A tryptophan ends the chain of the target, a DUF6292 family protein from Pseudonocardia. It lies on a proline-rich tail, beside helices that offer a binder leucines flanked by charged side chains.

Target sequence: MSTPTRVPRSRQPVLPPSESVDDRSIPNQRSRAIPRPAQTTQPVDSEEHILVLGYVSAVAYRLNQRGFMARQLHAQPSESRALWGELTLHRGDVPSDEWAPARLRWDQNTGWSATLLPGGLDGDERLAVSRYLPAQLVAAPDTVAHFVAALHADSNTVWASSSLRPPRRADRRLLVLQLARFALPEPW

Starting binder, a helical minibinder of 85 residues: DYKKLLRRMALELEEIEDDDELIRKARELYQFLFDAIFPGSEDEEAREEALAENAEDMSEEELEAFDALAEIVINVRRRIRRRRR

A model of the two together, with the target as the first chain:
């Protein structure tokens, strides 16, 4: 009873990570004269915010390819046990009387959600509306980018829900593994 | 034995200086371990969904391997971030 049939999805990771939203320039390989073996292999407790930031960065990469200019990426503080991440969307072609995605949030309980404001990012926060991605908790970055594009085209799109999804609780270890799949930068 | 494999592969990753090669190898390691634990389907998305649906059936050894793999990914991201400082 645990083997449902699933239609495959095709994805193409394509662009180099050189235009990420943080101060992440491609380093010169020779900036360090001599590598030191094993100096950085020690495990570090509770560094899950690094995985969340990586996942949010992967989503931002796909959003940027679609012209949404994802900015201000961050994840929960390192001392927080809650897993969440956020980013802002900068797009200037939204009429001031239309609701458009201004921010995205991911968290461990609800997955992805968008905050829609009239005119987008600069809109009146008192008029904010939330829309939710009805997909698995750790949706593929391209799925999230499609969700945003659909909301941009139609704030009432059928691909978004106005209600919180029931949480699909995976073991935290498995949630972290799903984040780890997407947390590596896209190859160029 | 997943623990020995993961330790060896983590040491190999530490010797890679090129960031793109490091990322590629880490992604290959993730895929190799995932395929070993969930053999069968070639559809990556279906296997990721199977992982989410079958968590209760996994052994502690398999869960420990996932923890180790997540730590490897964390260390890769740290190494890349340090080079930007």
């Amino acid at each position: 009873m645990s083997t449902p049939t699933r239609v495959p999805r095709s994805r193409q990771p394509v662009l180099p990570p050189s235009e990420s939203v943080d101060d992440r320039s491609i380093p010169n390989q020779r900036s360090r004269a001599i590598p030191r073996p094993a100096q950085t292999t020690q495990p570090v407790d509770s560094e899950e915010h690094i995985l969340v930031l990586g996942y949010v960065s992967a989503v931002a990469y796909r959003l940027n390819q679609r012209g949404f200019m994802a900015r201000q990426l961050h994840a929960q503080p390192s001392e927080s046990r809650a897993l969440w991440g956020e980013l802002t969307l900068h797009r200037g072609d939204v009429p001031s009387d239309e609701w458009a995605p201004a921010r995205l949030r991911w968290d461990q309980n609800t997955g992805w959600s968008a905050t829609l404001l009239p005119g987008g990012l600069d809109g009146d926060e008192r008029l904010a509306v939330s829309r939710y991605l009805p997909a698995q908790l750790v949706a593929a970055p391209d799925t999230v980018a499609h969700f945003v594009a659909a909301l941009h085209a139609d704030s009432n799109t059928v691909w978004a829900s106005s209600s919180l999804r029931p949480p699909r609780r995976a073991d935290r270890r498995l949630l972290v593994l799903q984040l780890a799949r997407f947390a590596l930068p896209e190859p160029w | 034995d997943y623990k020995k494999l993961l330790r060896r592969m983590a040491l190999e990753l530490e010797e890679i200086e090129d960031d793109d090669e490091l990322i590629r190898k880490a992604r290959e390691l993730y895929q190799f371990l995932f395929d070993a634990i969930f053999p069968g389907s070639e559809d990556e998305e279906a296997r990721e969904e199977a992982l989410a649906e079958n968590a209760e059936d996994m052994s502690e050894e398999e869960l420990e391997a996932f923890d180790a793999l997540a730590e490897i990914v964390i260390n890769v991201r740290r190494r890349i971030r340090r080079r930007r400082r």

All structures and binding effects here were predicted from computer models, not measured. Each step changed the parent sequence, meaning the best binder so far, and was compared with it.

The first step, p.Asp20His+p.Arg82Phe, was predicted to improve binding. Asp20, in binder helix 2, had made no steady contact, whereas histidine packed on the target's terminal Trp188. Position 82 stayed off the interface, so the meeting of rings was the likelier, though untested, cause. Both changes were kept.

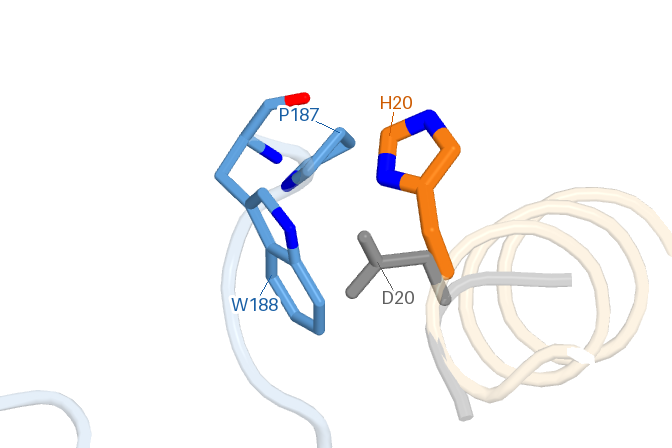
p.Asp20His near target Pro187 and Trp188, with the old side chain gray, the new one orange and target residues blue. Here and below, any dashes link polar atoms that lie close in one sampled model; the text counts only contacts that most of the models share.

Next, p.Leu5Glu was expected to hurt. Neither side chain at this helix 1 position held a contact with the target, so the interface offered no clear explanation. Leucine stayed.

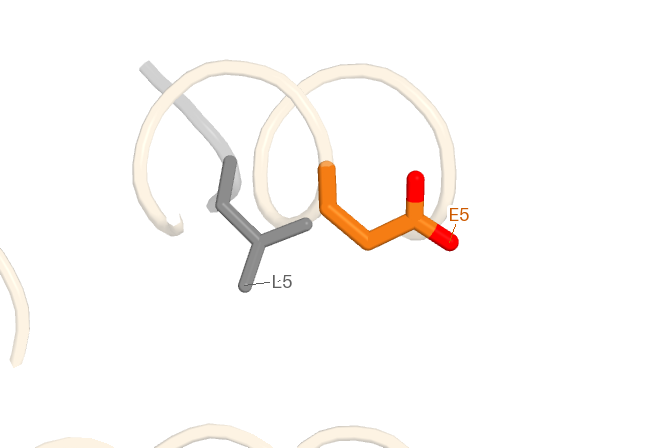
p.Leu5Glu, with no target residue close enough to draw.

With p.Ile23Pro+p.Glu60Met, the complex was predicted to be greatly destabilized. Binder Ile23 had rested on target Pro185 and Trp188, and binder Glu60 had formed a salt bridge with target Arg173. The variant could not be placed reliably and was dropped. Proline may have disrupted helix 2, and methionine could not supply the charge.

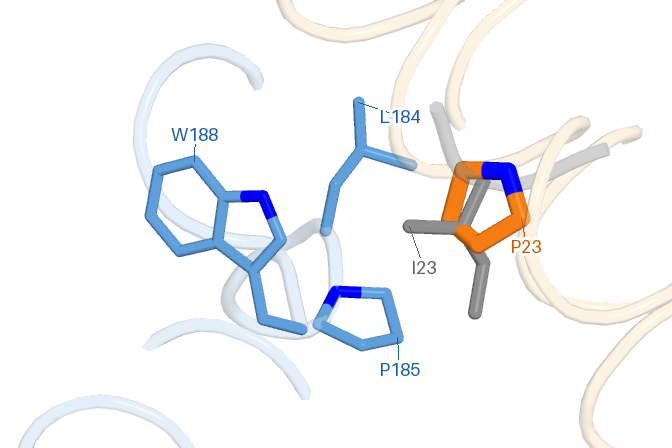
p.Ile23Pro beside target Leu184, Pro185 and Trp188.

The pair p.Met58Phe+p.Asp67Gln was expected to give a stronger binder. In a binder loop, phenylalanine took over methionine's packing on target Leu174. Gln67, in helix 4, still lay against target Arg173 but lacked aspartate's salt bridge. A rigid ring may have covered the leucine well enough to offset that loss. Both entered the parent sequence.

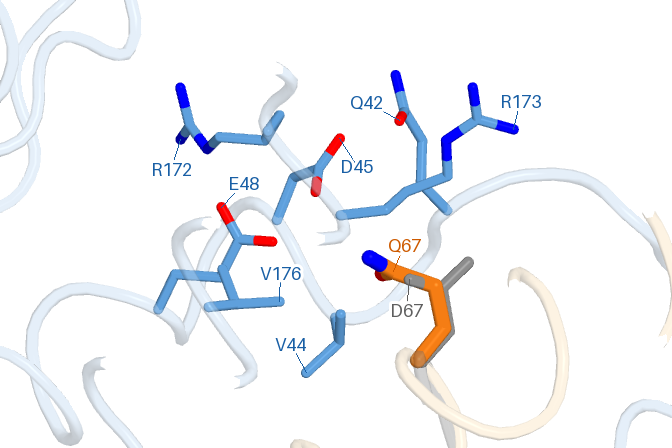
p.Asp67Gln among target Arg172, Arg173 and Val176, with the old binder laid onto the new pose.

Binding was predicted to diminish with p.Leu63Gln+p.Ala70Gly. Gln63 packed on target Arg173 as leucine had, but Gly70 only grazed target Val176, which alanine had pressed against. Glycine removes a methyl group and tends to loosen helices, either of which might have mattered. Neither change was kept.

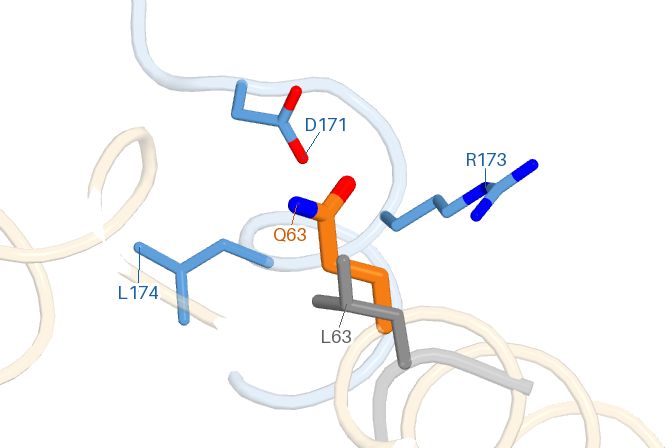
p.Leu63Gln near target Asp171, Arg173 and Leu174.

The step p.Tyr30Glu+p.Phe66Leu was predicted to impair binding. Binder Tyr30 had hydrogen-bonded to the backbone of target Leu177 and packed on Leu177, Ala180 and Arg181; glutamate reached only Arg181. Binder Leu66 kept target Leu177 but lost Leu174, and the pose moved. The rings, which probably covered this nonpolar patch better, were retained.

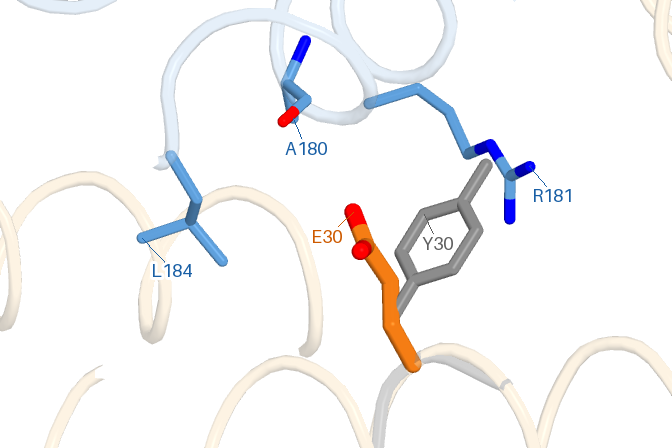
p.Tyr30Glu by target Ala180, Arg181 and Leu184, with the old binder laid onto the new pose.

For p.Glu64Tyr+p.Arg84Leu, predicted binding was essentially unchanged. Neither helix 4 position engaged the target steadily before or after, although the pose shifted. The parent sequence stood.

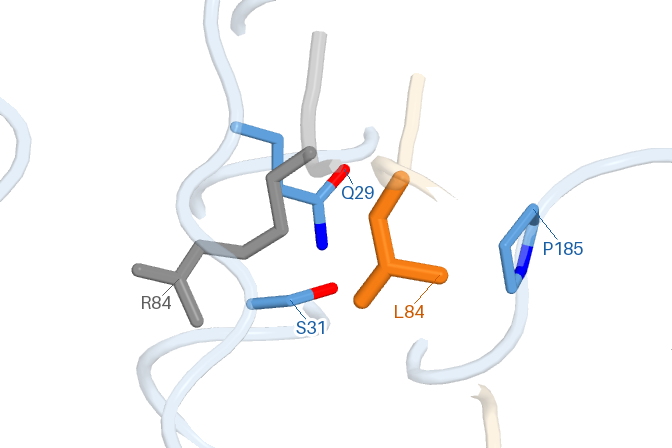
p.Arg84Leu near target Gln29, Ser31 and Pro185, with the old binder laid onto the new pose.

On its own, p.Ile74Leu was expected to make a weaker binder. Leucine met the same target residues as isoleucine, Glu47, Ile50 and Leu51, but the binder shifted and its Val73 lost target Leu51. Side-chain shape apparently mattered here as well as hydrophobicity. Isoleucine stayed.

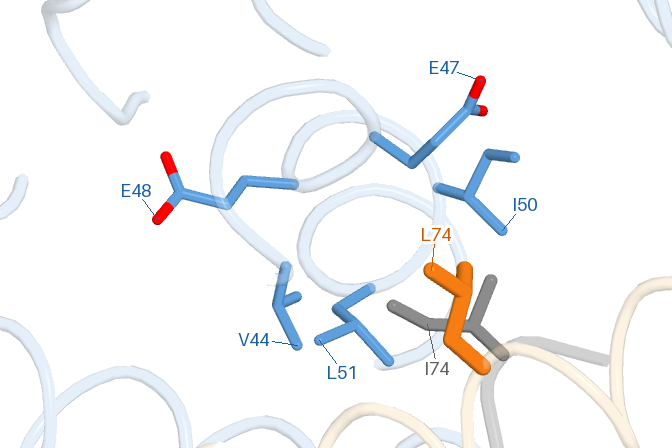
p.Ile74Leu against target Glu47, Ile50 and Leu51.

The change p.Glu48Phe was predicted to stabilize the complex. In binder helix 3, glutamate had formed a salt bridge with target Arg181. In a shifted pose, phenylalanine packed on target Gln178, Arg181 and Phe182, keeping the backbone hydrogen bond to Gln178. A ring can lie along an arginine, and that packing seemed to outweigh the lost charge pair. It was carried forward.

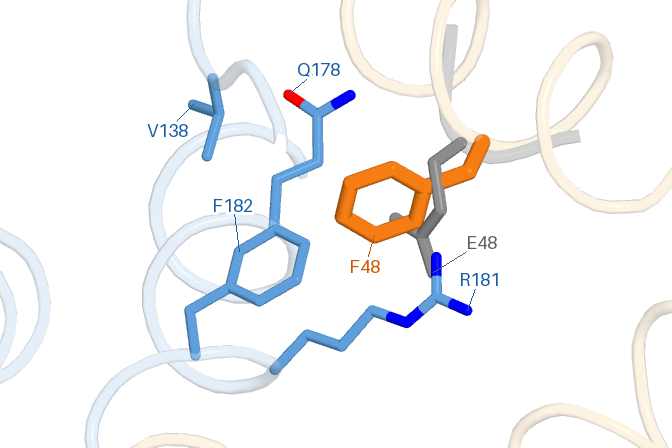
p.Glu48Phe among target Gln178, Arg181 and Phe182.

Then p.Met9Arg+p.Ala52Glu was predicted to boost binding. Position 9 remained off the interface. Binder Ala52 had packed on target Leu174 and shared a backbone hydrogen bond with Asp171; glutamate lay on target Ala170 instead. The pose shifted, bringing binder Ile23 onto target Leu184, but the contacts did not clearly explain the gain. Both changes were adopted.

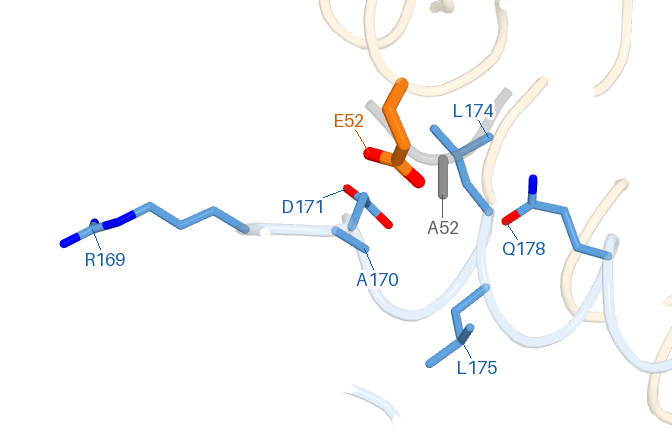
p.Ala52Glu near target Ala170, Asp171 and Leu174.

A weaker binder was expected from p.Ala26Ser+p.Phe48Met. Serine, like alanine, merely brushed target Leu184. Met48 kept target Arg181 and added Gln178, while binder Ile23 lost target Leu184. A flexible chain may have suited the arginine less than a ring did, though serine could also have been responsible. Both were discarded.

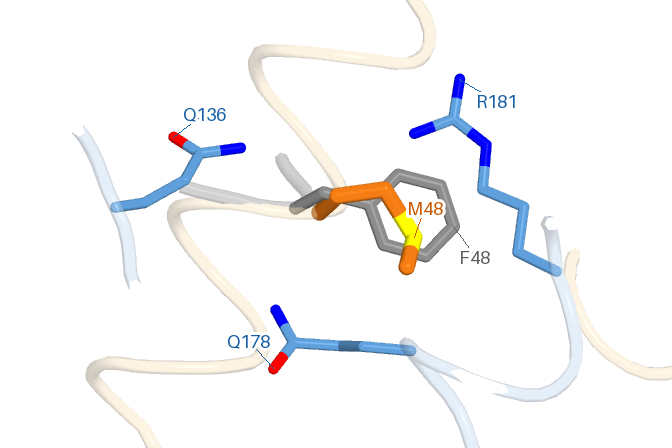
p.Phe48Met with target Gln136, Gln178 and Arg181.

The combination p.Ala70Val+p.Ile74Tyr was expected to hurt. Val70 reached beyond target Val176 to Glu47 and Leu177. Tyr74 hydrogen-bonded to the backbone of target Asp45 but lost target Leu51, as did binder Val73. The extra bulk may have kept helix 4 from seating closely, and the pair was dropped.

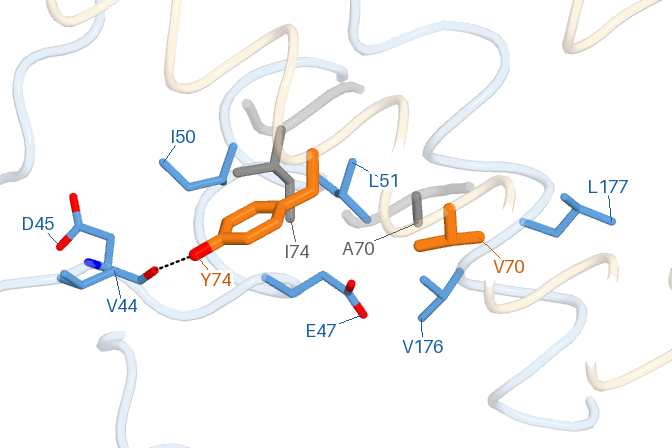
p.Ile74Tyr+p.Ala70Val among target Asp45, Glu47, Ile50, Leu51, Val176 and Leu177.

Little difference in binding was predicted for p.Ile80Val. The shorter side chain scarcely reached target Pro185, on which isoleucine had packed, suggesting that this contact contributed little. The parent sequence kept isoleucine.

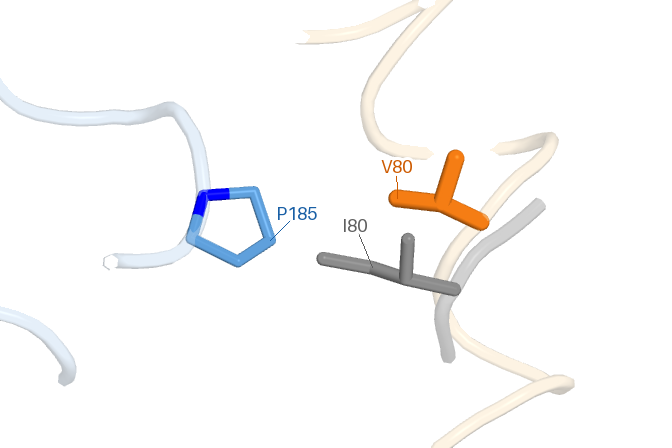
p.Ile80Val beside target Pro185.

The step p.Phe48Ala+p.Arg77Lys was predicted to impair binding severely. Ala48 no longer packed on target Arg181, and binder Glu45 lost its salt bridge to that arginine as the pose moved. Lys77 preserved arginine's hydrogen bond to the backbone of target Ala183 but left Gly54. Losing the ring was a plausible cause, though not an isolated one. Neither change was kept.

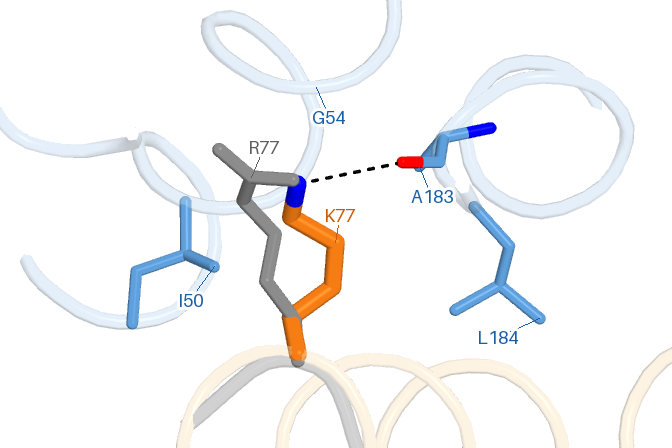
p.Arg77Lys near target Ile50, Gly54, Ala183 and Leu184, with the old binder laid onto the new pose.

With p.Leu63Asp+p.Arg78Asn, a far weaker binder was expected. Asp63 gained a salt bridge to target Arg173 but gave up leucine's packing on Leu174. Asn78 hardly reached target Glu47 and Ile50, where arginine had packed on both and paired with the glutamate. The new charge pair apparently could not repay these losses, and the variant was set aside.

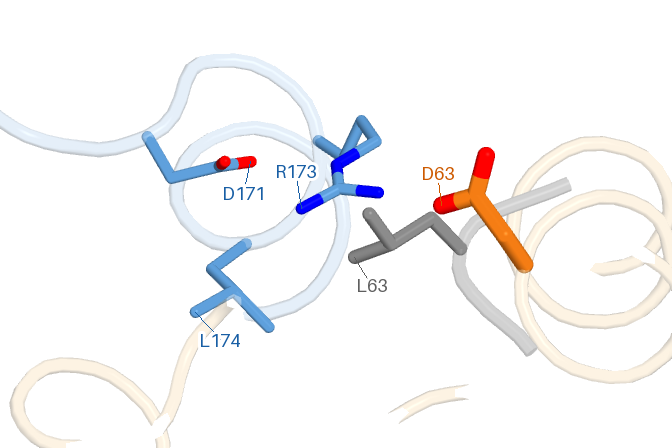
p.Leu63Asp by target Asp171, Arg173 and Leu174.

The pair p.Phe48Leu+p.Ile74Ala was predicted to destabilize the complex. Leu48 left target Arg181 for Gln136 and Phe182. Ala74 kept isoleucine's neighbours, presumably filling less space. As the binder shifted, its Glu45 and Arg78 lost their salt bridges to target Arg181 and Glu47. The parent sequence stood.

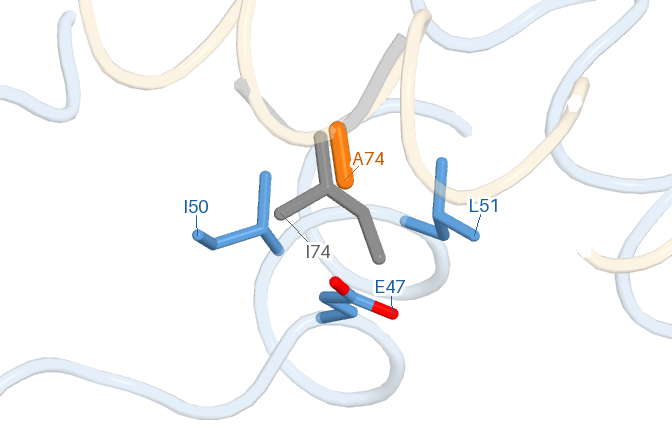
p.Ile74Ala facing target Glu47, Ile50 and Leu51, with the old binder laid onto the new pose.

Binding was predicted to diminish sharply with p.His20Met+p.Val76His. Binder His20 had packed on target Trp188, and binder Val76 on target Leu184. The variant yielded no trustworthy pose and was dropped. A larger, polar histidine may have fitted poorly against the leucine, but the loss of the ring at position 20 could also have counted.

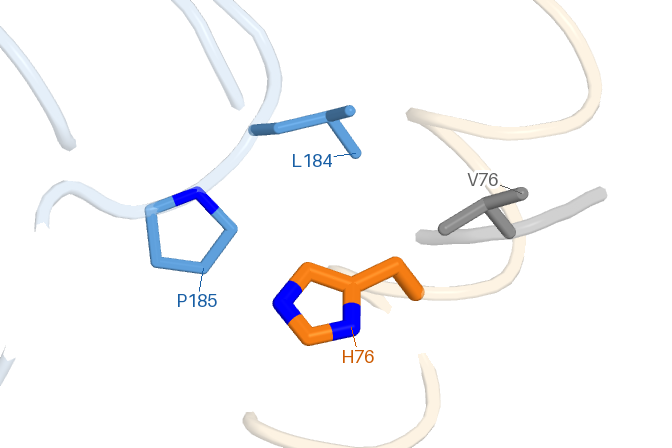
p.Val76His by target Leu184 and Pro185, with the variant laid onto the earlier design's pose.

The best design overall carried p.Met9Arg+p.Asp20His+p.Glu48Phe+p.Ala52Glu+p.Met58Phe+p.Asp67Gln+p.Arg82Phe. It was expected to be a much stronger binder than the starting design, and its interface was modelled with confidence.

Final sequence: DYKKLLRRRALELEEIEDDHELIRKARELYQFLFDAIFPGSEDEEARFEALEENAEDFSEEELEAFQALAEIVINVRRRIRFRRR

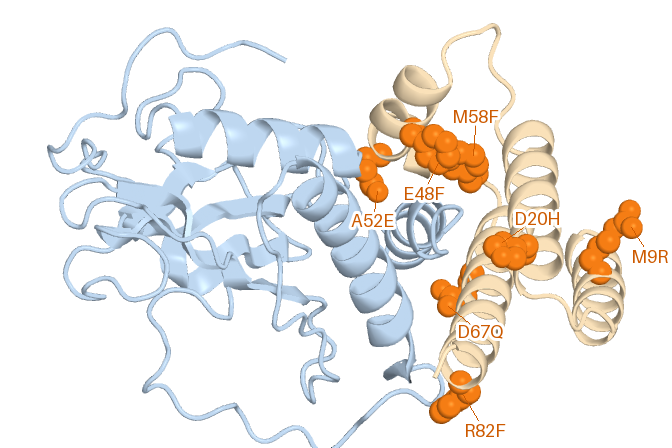
The final complex, with the target pale blue, the binder pale orange and side chains that differ from the start as orange spheres.

For this target, the predictions favored broad nonpolar cover edged with charges. Aromatic side chains suited binder positions 30, 58 and 66, over target Leu174 and Leu177, and position 48, against target Arg181. Along the target's tail, the preferred binder placed His20 on Trp188, with Ile23 and Val76 on Leu184. Helix 4 needed closely fitting aliphatic groups: Leu63 by target Leu174, Ala70 on target Val176, and Ile74 against target Ile50 and Leu51. Around them, binder Glu44 and Glu45 paired with target Arg181, Glu60 with target Arg173, and Arg78 with target Glu47, while binder Arg27 and Arg77 hydrogen-bonded to the target's backbone.

The predictions argued against proline in helix 2, glycine or extra bulk at position 70, reshaping Ile74, losing interface rings, and trading nonpolar packing for a salt bridge. Only the preferences for Phe48 over glutamate and Ile74 over leucine were isolated at those positions; the rest remained inferences from paired changes and modelled contacts.